Substitutions in a nanobody against a Ureaplasma DUF2188 protein

The starting design was a 121-residue nanobody (VHH), modelled against the strands and adjoining loops of a DUF2188 domain-containing protein from Ureaplasma. All structures and outcomes described here came from computational prediction, and none was tested by experiment.

Target sequence: MATVAKKSTTKTQSTEKAAPKPTYYLSPYGDKGWKIMKRGGVRVTKVFKTKKEALEYSKTLCKNQEAVIFIQRKDGSFQDVKNYRDE

Starting nanobody: QVQLVESGGRLVQTGGSLRLSCAASGDISRLIEFGWFRQAPGKEREFVAAISRRGGSAYYADSVAGRFTISRDNAKNTVALQMNSLKPEDTAIYYCAAVNKGGGGPIEQYWGQGTQVTVSS

Predicted starting complex, target first:
């Protein structure tokens, strides 16, 4: 059994610079679910059973990060964009 | 009042590569996002990739992540989709799309007419 001491904790440096304002997508996931995922990211931020749950979560997420989120329909077309940074 | 024109679709072999291009014209100053969608025979249209109007980071559907790359040439107002490691399941009509944030109104999404990509075994 290999030791998977892996997690690379090389080290060191994390950067604390202000990141650019994030952009998220609320997208279909599987046949019936929904996901929220950050542009440029590779991991799903969170998965939801219903669009209502995803929309509620996105409000808090995007307000806290002053983010923009694109909301997709079931067919992937864009239904709305919400900008939680602007008035 | 935005026109999107795709080009580059054709027949290619499994494992091959293909680059699609989309030119945007008209009232494009308010566009905020570009994307690619596709529709295979007998299936619903699905999202493929999106990129901001400034370019840079992108967002991909899981089925194409790692194989497709969306990019943008800001100077020429074009959007490209580089498709590598093509599979028969990538066979579809590919549509360019753009999103305009209306001035306080609902968003508008514009579509091109599509370009056919066929990936043979």
């Amino acid at each position: 059994m290999a030791t998977v001491a892996k997690k690379s904790t090389t080290k060191t440096q994390s950067t604390e610079k202000a990141a650019p304002k994030p952009t998220y997508y609320l997208s279909p996931y599987g046949d019936k679910g929904w996901k929220i995922m950050k542009r440029g990211g590779v991991r799903v931020t969170k998965v939801f059973k219903t669009k209502k749950e995803a929309l509620e979560y996105s409000k808090t997420l995007c307000k806290n990060q002053e983010a923009v989120i694109f909301i997709q329909r079931k067919d992937g077309s864009f239904q709305d964009v919400k900008n939680y940074r602007d008035e | 009042q935005v026109q999107l024109v795709e080009s580059g679709g054709r027949l290619v072999q499994t494992g091959g590569s293909l680059r699609l291009s989309c030119a945007a014209s008209g009232d494009i100053s308010r566009l905020i996002e570009f994307g690619w969608f596709r529709q295979a025979p007998g299936k619903e249209r699905e999202f493929v990739a999106a990129i901001s109007r400034r370019g840079g980071s992108a967002y991909y559907a899981d089925s194409v992540a790692g194989r497709f790359t969306i990019s943008r040439d800001n100077a020429k107002n074009t959007v490209a989709l580089q498709m590598n490691s093509l599979k028969p399941e990538d066979t579809a009509i590919y549509y360019c799309a753009a999103v305009n944030k209306g001035g306080g109104g609902p968003i508008e999404q514009y579509w091109g007419q599509g370009t056919q990509v066929t990936v043979s075994s």

Residues are numbered sequentially along each chain, without an antibody numbering scheme. In the nanobody's CDR1, Glu33 hydrogen-bonded to target Tyr25 and formed a salt bridge with target Arg39. In CDR2, Tyr59 lay against target Tyr25 and Met37 and hydrogen-bonded to Ser27. CDR3 and the framework covered the target from Gly76 to Val81, while framework Asp62 paired with target Lys35. Each mutant was made from, and compared with, the reference, meaning the leading design at that point.

With I28L+R30Y in CDR1, the modelled interface improved. Neither position touched the target consistently before or after, so the contacts did not explain the gain. This mutant became the reference.

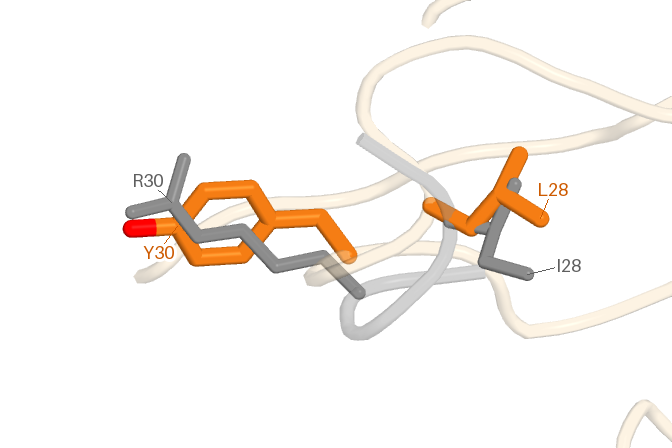
The I28L+R30Y substitutions, with old side chains in gray and new ones in orange; target residues, blue in these close-ups, are too distant to appear. Only one of the repeated predictions is pictured each time, with dashes for its possible hydrogen bonds; the text goes by what most predictions agree on, which may be fewer bonds.

A58G+Y59I in CDR2 made a far poorer predicted binder, which could not be placed reliably on the target. Nanobody Ala58 had shared a backbone hydrogen bond with target Gly40, and Tyr59 had engaged target Tyr25, Met37 and Ser27. Glycine loosens a backbone and isoleucine lacks tyrosine's ring and hydroxyl, so either could have contributed.

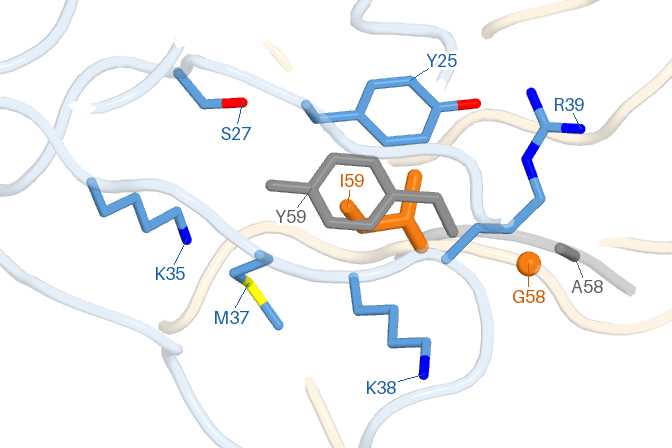
A58G+Y59I with target Tyr25, Ser27, Met37 and Arg39.

I32T+E33I+A58L was strongly disfavored by the calculation and left the binding mode uncertain. In the reference, nanobody Ile32 rested on target Phe70 and Val81, Glu33 bonded to target Tyr25 and Arg39, and Ala58 met target Gly40. The mutant made a hydrophobic contact more polar, removed a charge and added bulk at position 58, and these effects could not be separated.

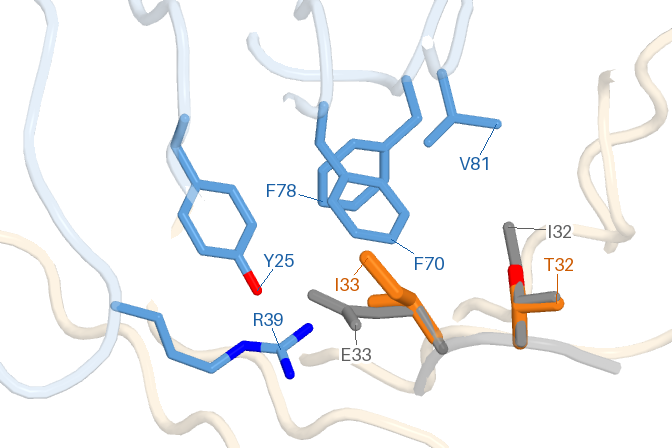
I32T+E33I, laid onto the reference pose, with target Tyr25, Arg39, Phe70 and Val81.

Computed binding went down sharply with E33S+S52D+K101S, and no dependable complex emerged. Nanobody Ser52 and Lys101 had only grazed target Arg39 and Val81, respectively. Loss of Glu33 was a plausible cause, since serine is too short and uncharged to replace its salt bridge, although the accompanying substitutions left this unproven.

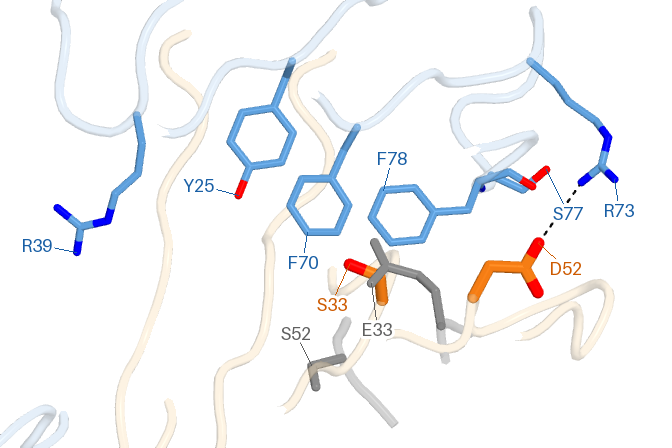
E33S+S52D with target Tyr25, Arg39, Phe70 and Phe78.

S52G in CDR2 increased predicted affinity. Like the serine, the glycine made only marginal contact with target Arg39, and nanobody Ile107 lost a contact with target Val81. The contacts offered no explanation, though glycine may have given the loop more room. The substitution was carried forward.

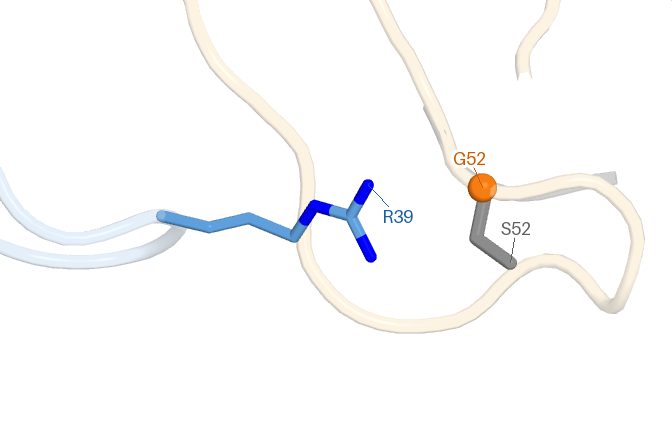
S52G beside target Arg39.

L31V+I32L in CDR1 was favored by the calculation and became the reference. Position 31 stayed off the target, while Leu32 covered target Phe70 and Val81 as isoleucine had. In CDR3, Lys101 exchanged its packing against target Val81 for a hydrogen bond to that residue's backbone and a salt bridge with target Asp80, and Ile107 gained contact with target Phe78. Reshaping these hydrophobic side chains may have let CDR3 settle more closely.

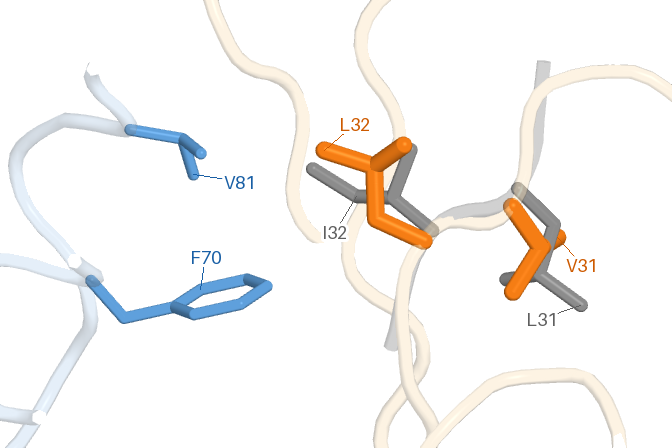
L31V+I32L with target Phe70 and Val81.

The modelled interface improved with G55D+S57K+A58P in CDR2. Where glycine had made no lasting contact, Asp55 formed a salt bridge with target Arg39. Lys57 lay along that arginine as serine had, and Pro58 preserved the backbone hydrogen bond with target Gly40. The added charge pair and a stiffer backbone were both reasonable explanations, but neither was isolated. All three substitutions were kept.

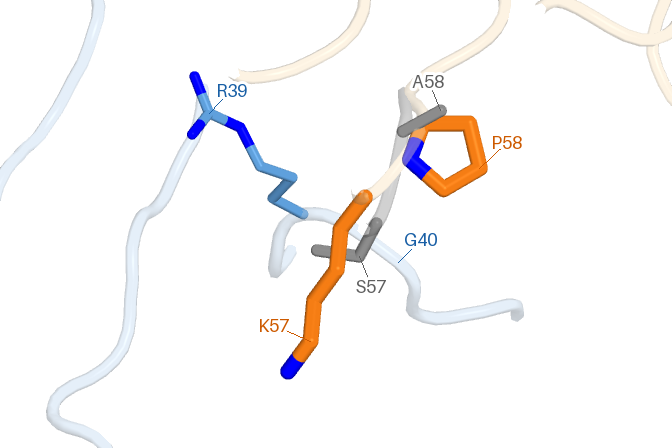
S57K+A58P with target Arg39 and Gly40.

G103R in CDR3 left predicted affinity essentially unchanged. Neither glycine nor arginine engaged the target there, so the new charge apparently found no partner. The reference was retained.

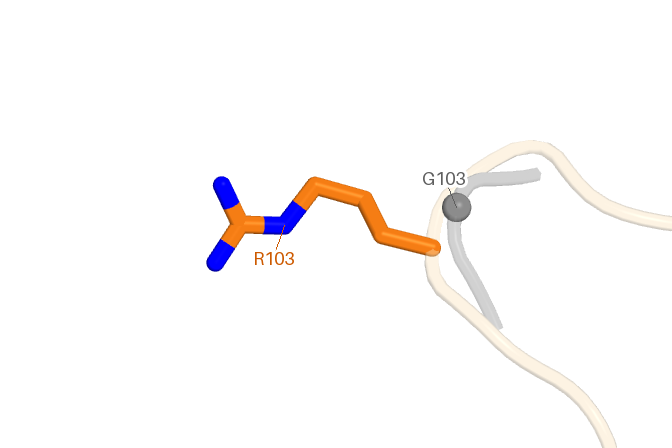
G103R, with no target residue near enough to be drawn.

L32I+D55S+Y59W was a much poorer predicted binder, with no trustworthy placement. It altered the contact with target Phe70 and Val81, removed the charge by which nanobody Asp55 paired with target Arg39, and put a larger ring without a hydroxyl in place of Tyr59. Earlier references had accommodated isoleucine at 32 and lacked an acid at 55, so suspicion fell mainly on the tryptophan.

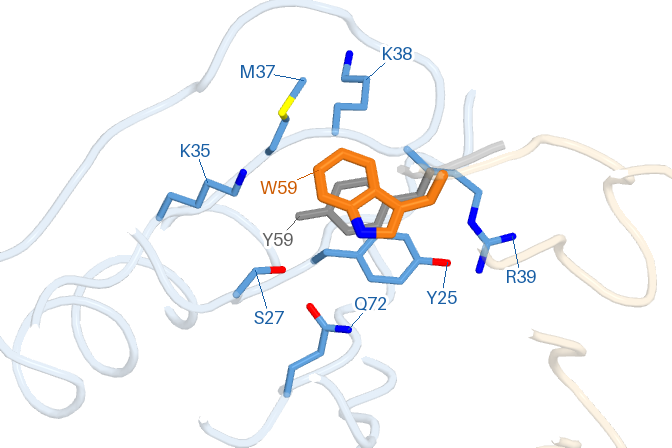
Y59W with target Tyr25, Ser27, Met37 and Arg39.

With N100V in CDR3, computed binding went down. Neither side chain made persistent contact with the target, but nanobody Glu33 lost its contact with target Phe78. The effect was presumably indirect, with asparagine perhaps supporting a loop shape that the branched valine disturbed.

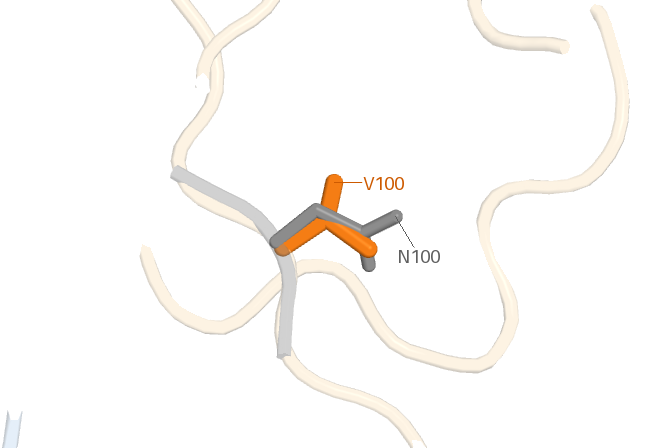
N100V, with no target residue within drawing range.

N100V+G103R also decreased predicted affinity. Both positions remained clear of the target. Given the two single mutants, the valine was the likely cause, and the arginine did not compensate.

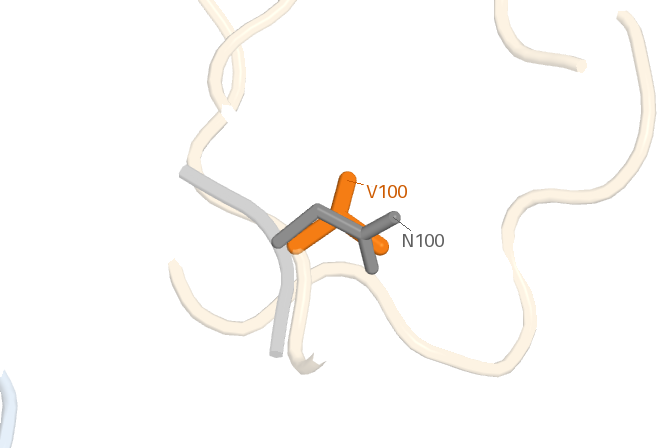
N100V in the double mutant, with no target residue close enough to show.

G105R+Q109S in CDR3 made little difference to the modelled interface and was not adopted. Position 105 stayed out of contact, and Ser109 no longer reached target Phe78 as glutamine had. Nanobody Ile107 lost target Phe78 and Gln79, while Lys101 went from hydrogen bonding with target Val81 to packing against it. Why these losses cost so little was unclear.

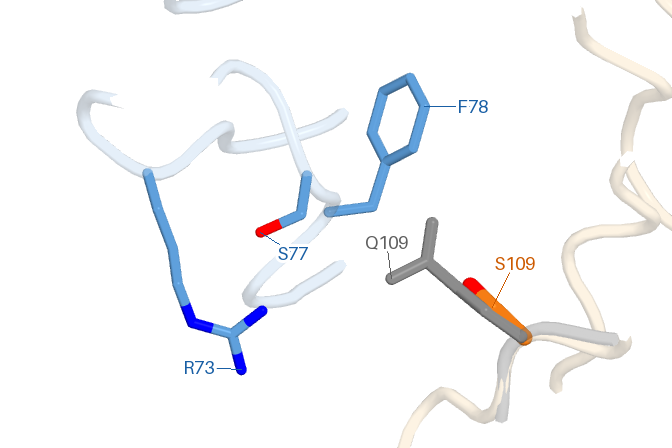
Q109S with target Arg73, Ser77 and Phe78.

After R53W in CDR2, computed binding stayed about level. The position had no sustained contact with either side chain, so the aromatic ring seemingly had no target surface to cover. The reference stood.

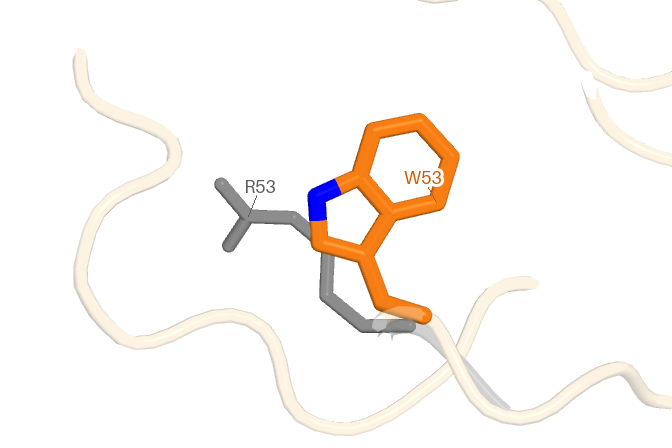
R53W, with no target residue near enough to appear.

Y59L in CDR2 caused the modelled interface to deteriorate greatly. Leucine still touched target Tyr25 and Met37 and also reached Arg39, but the hydrogen bond to target Ser27 was gone. Nanobody Glu33 lost target Phe78, and framework Phe47 lost both Gly76 and Phe78. New contacts from nanobody Ala50 to target Tyr25, and from Gln109 and Trp111 to target Ser77, did not make up for this. The single substitution suggested that the site needed tyrosine's flat ring and hydroxyl, consistent with the isoleucine and tryptophan mutants.

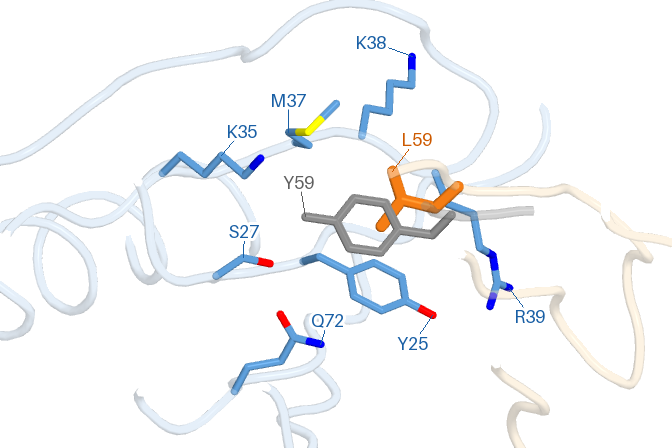
Y59L with target Tyr25, Ser27, Met37 and Arg39.

I107T in CDR3 decreased predicted affinity steeply. Isoleucine had lain along target Phe78, Gln79, Asp80 and Val81, whereas threonine hydrogen-bonded to Asp80 and the backbone of Val81. Nanobody Lys101 lost its own bond to that backbone. Polar groups can bond to water just as readily, so the new hydrogen bonds probably repaid little of the lost hydrophobic burial.

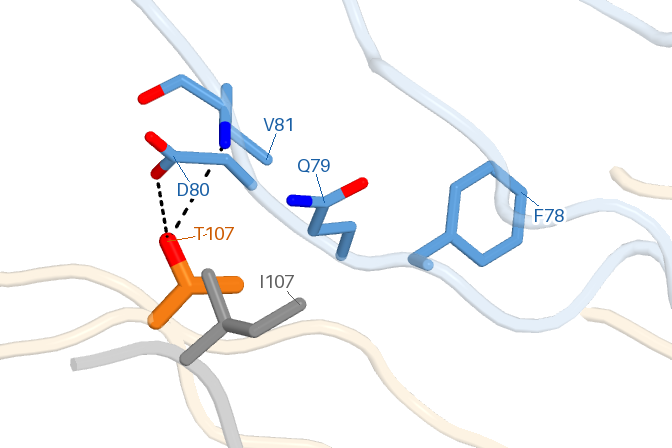
I107T with target Phe78, Gln79, Asp80 and Val81.

The calculation heavily disfavored G52E+D55K+I107M and gave it no well-defined binding mode. Glutamate added bulk at position 52, on the fringe of target Arg39, and lysine put a like charge where Asp55 had paired with that arginine. Flexible methionine replaced the isoleucine along target Phe78 to Val81. Crowding, repulsion or looser packing could each have been responsible.

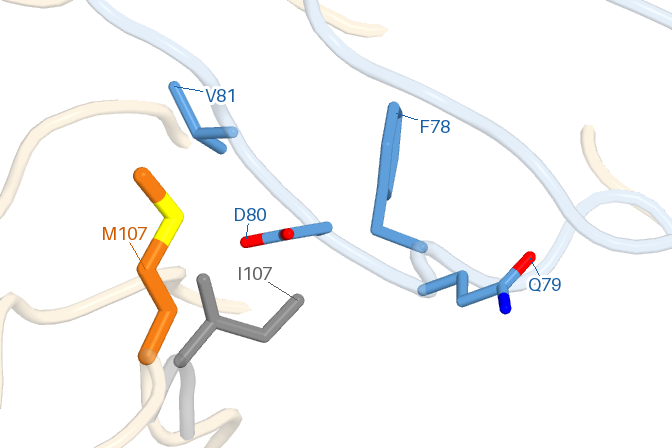
I107M, laid onto the reference pose, with target Phe78, Gln79, Asp80 and Val81.

R53W+Q109S was a poorer predicted binder. Position 53 again stayed off the target, and shortening nanobody Gln109 removed its contact with target Phe78. Since R53W alone had been neutral, that loss may have mattered, although Q109S had been tolerated alongside G105R and was never tried alone.

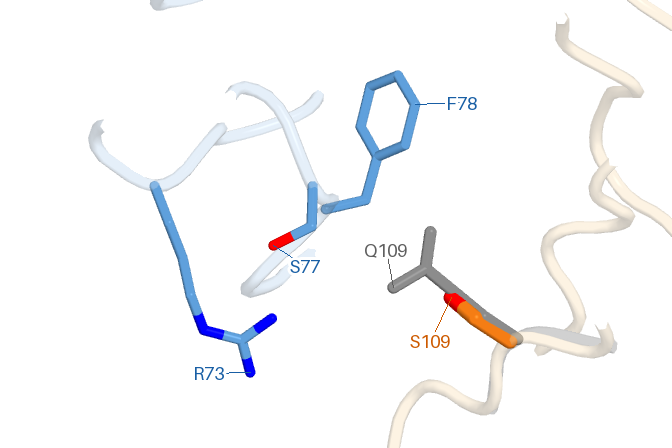
Q109S in the double mutant, with target Arg73, Ser77 and Phe78.

The best design overall therefore carried I28L+R30Y+L31V+I32L+S52G+G55D+S57K+A58P. It was a far better predicted binder than the start, and its interface was modelled with confidence.

Final nanobody: QVQLVESGGRLVQTGGSLRLSCAASGDLSYVLEFGWFRQAPGKEREFVAAIGRRDGKPYYADSVAGRFTISRDNAKNTVALQMNSLKPEDTAIYYCAAVNKGGGGPIEQYWGQGTQVTVSS

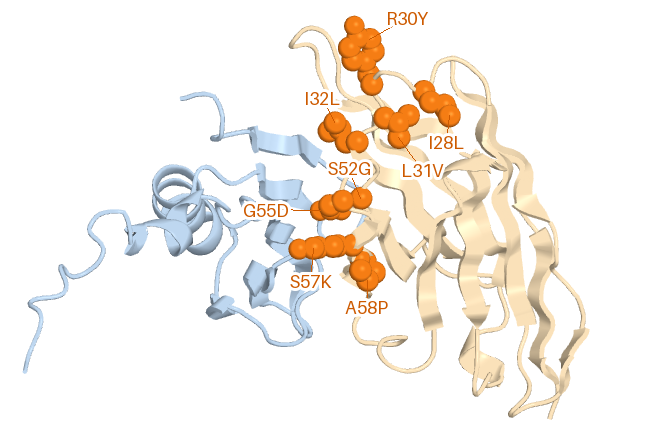
The whole final complex, with the target in pale blue, the nanobody in pale orange and side chains that differ from the start as orange spheres.

For this target, the predictions favored tyrosine at nanobody position 59, to cover target Tyr25 and Met37 and bond to Ser27, and hydrophobic isoleucine at 107, along target Phe78 to Val81. These had the clearest support from single substitutions. The favored design also placed aliphatic Leu32 against target Phe70 and Val81, and surrounded target Phe78 with Phe37, Phe47, Val99 and Gln109.

Around this packing, the predictions favored complementary charges: nanobody Glu33 and Asp55 for target Arg39, Asp62 for target Lys35, and Lys101 for target Asp80, although none was tested on its own. Glycine suited position 52, and proline at 58 kept the backbone link to target Gly40. The calculations argued against replacing Tyr59, making position 107 polar or putting valine at 100 and, less directly, against removing the acids facing target Arg39. Larger side chains at the noncontacting positions 53 and 103 brought no predicted benefit.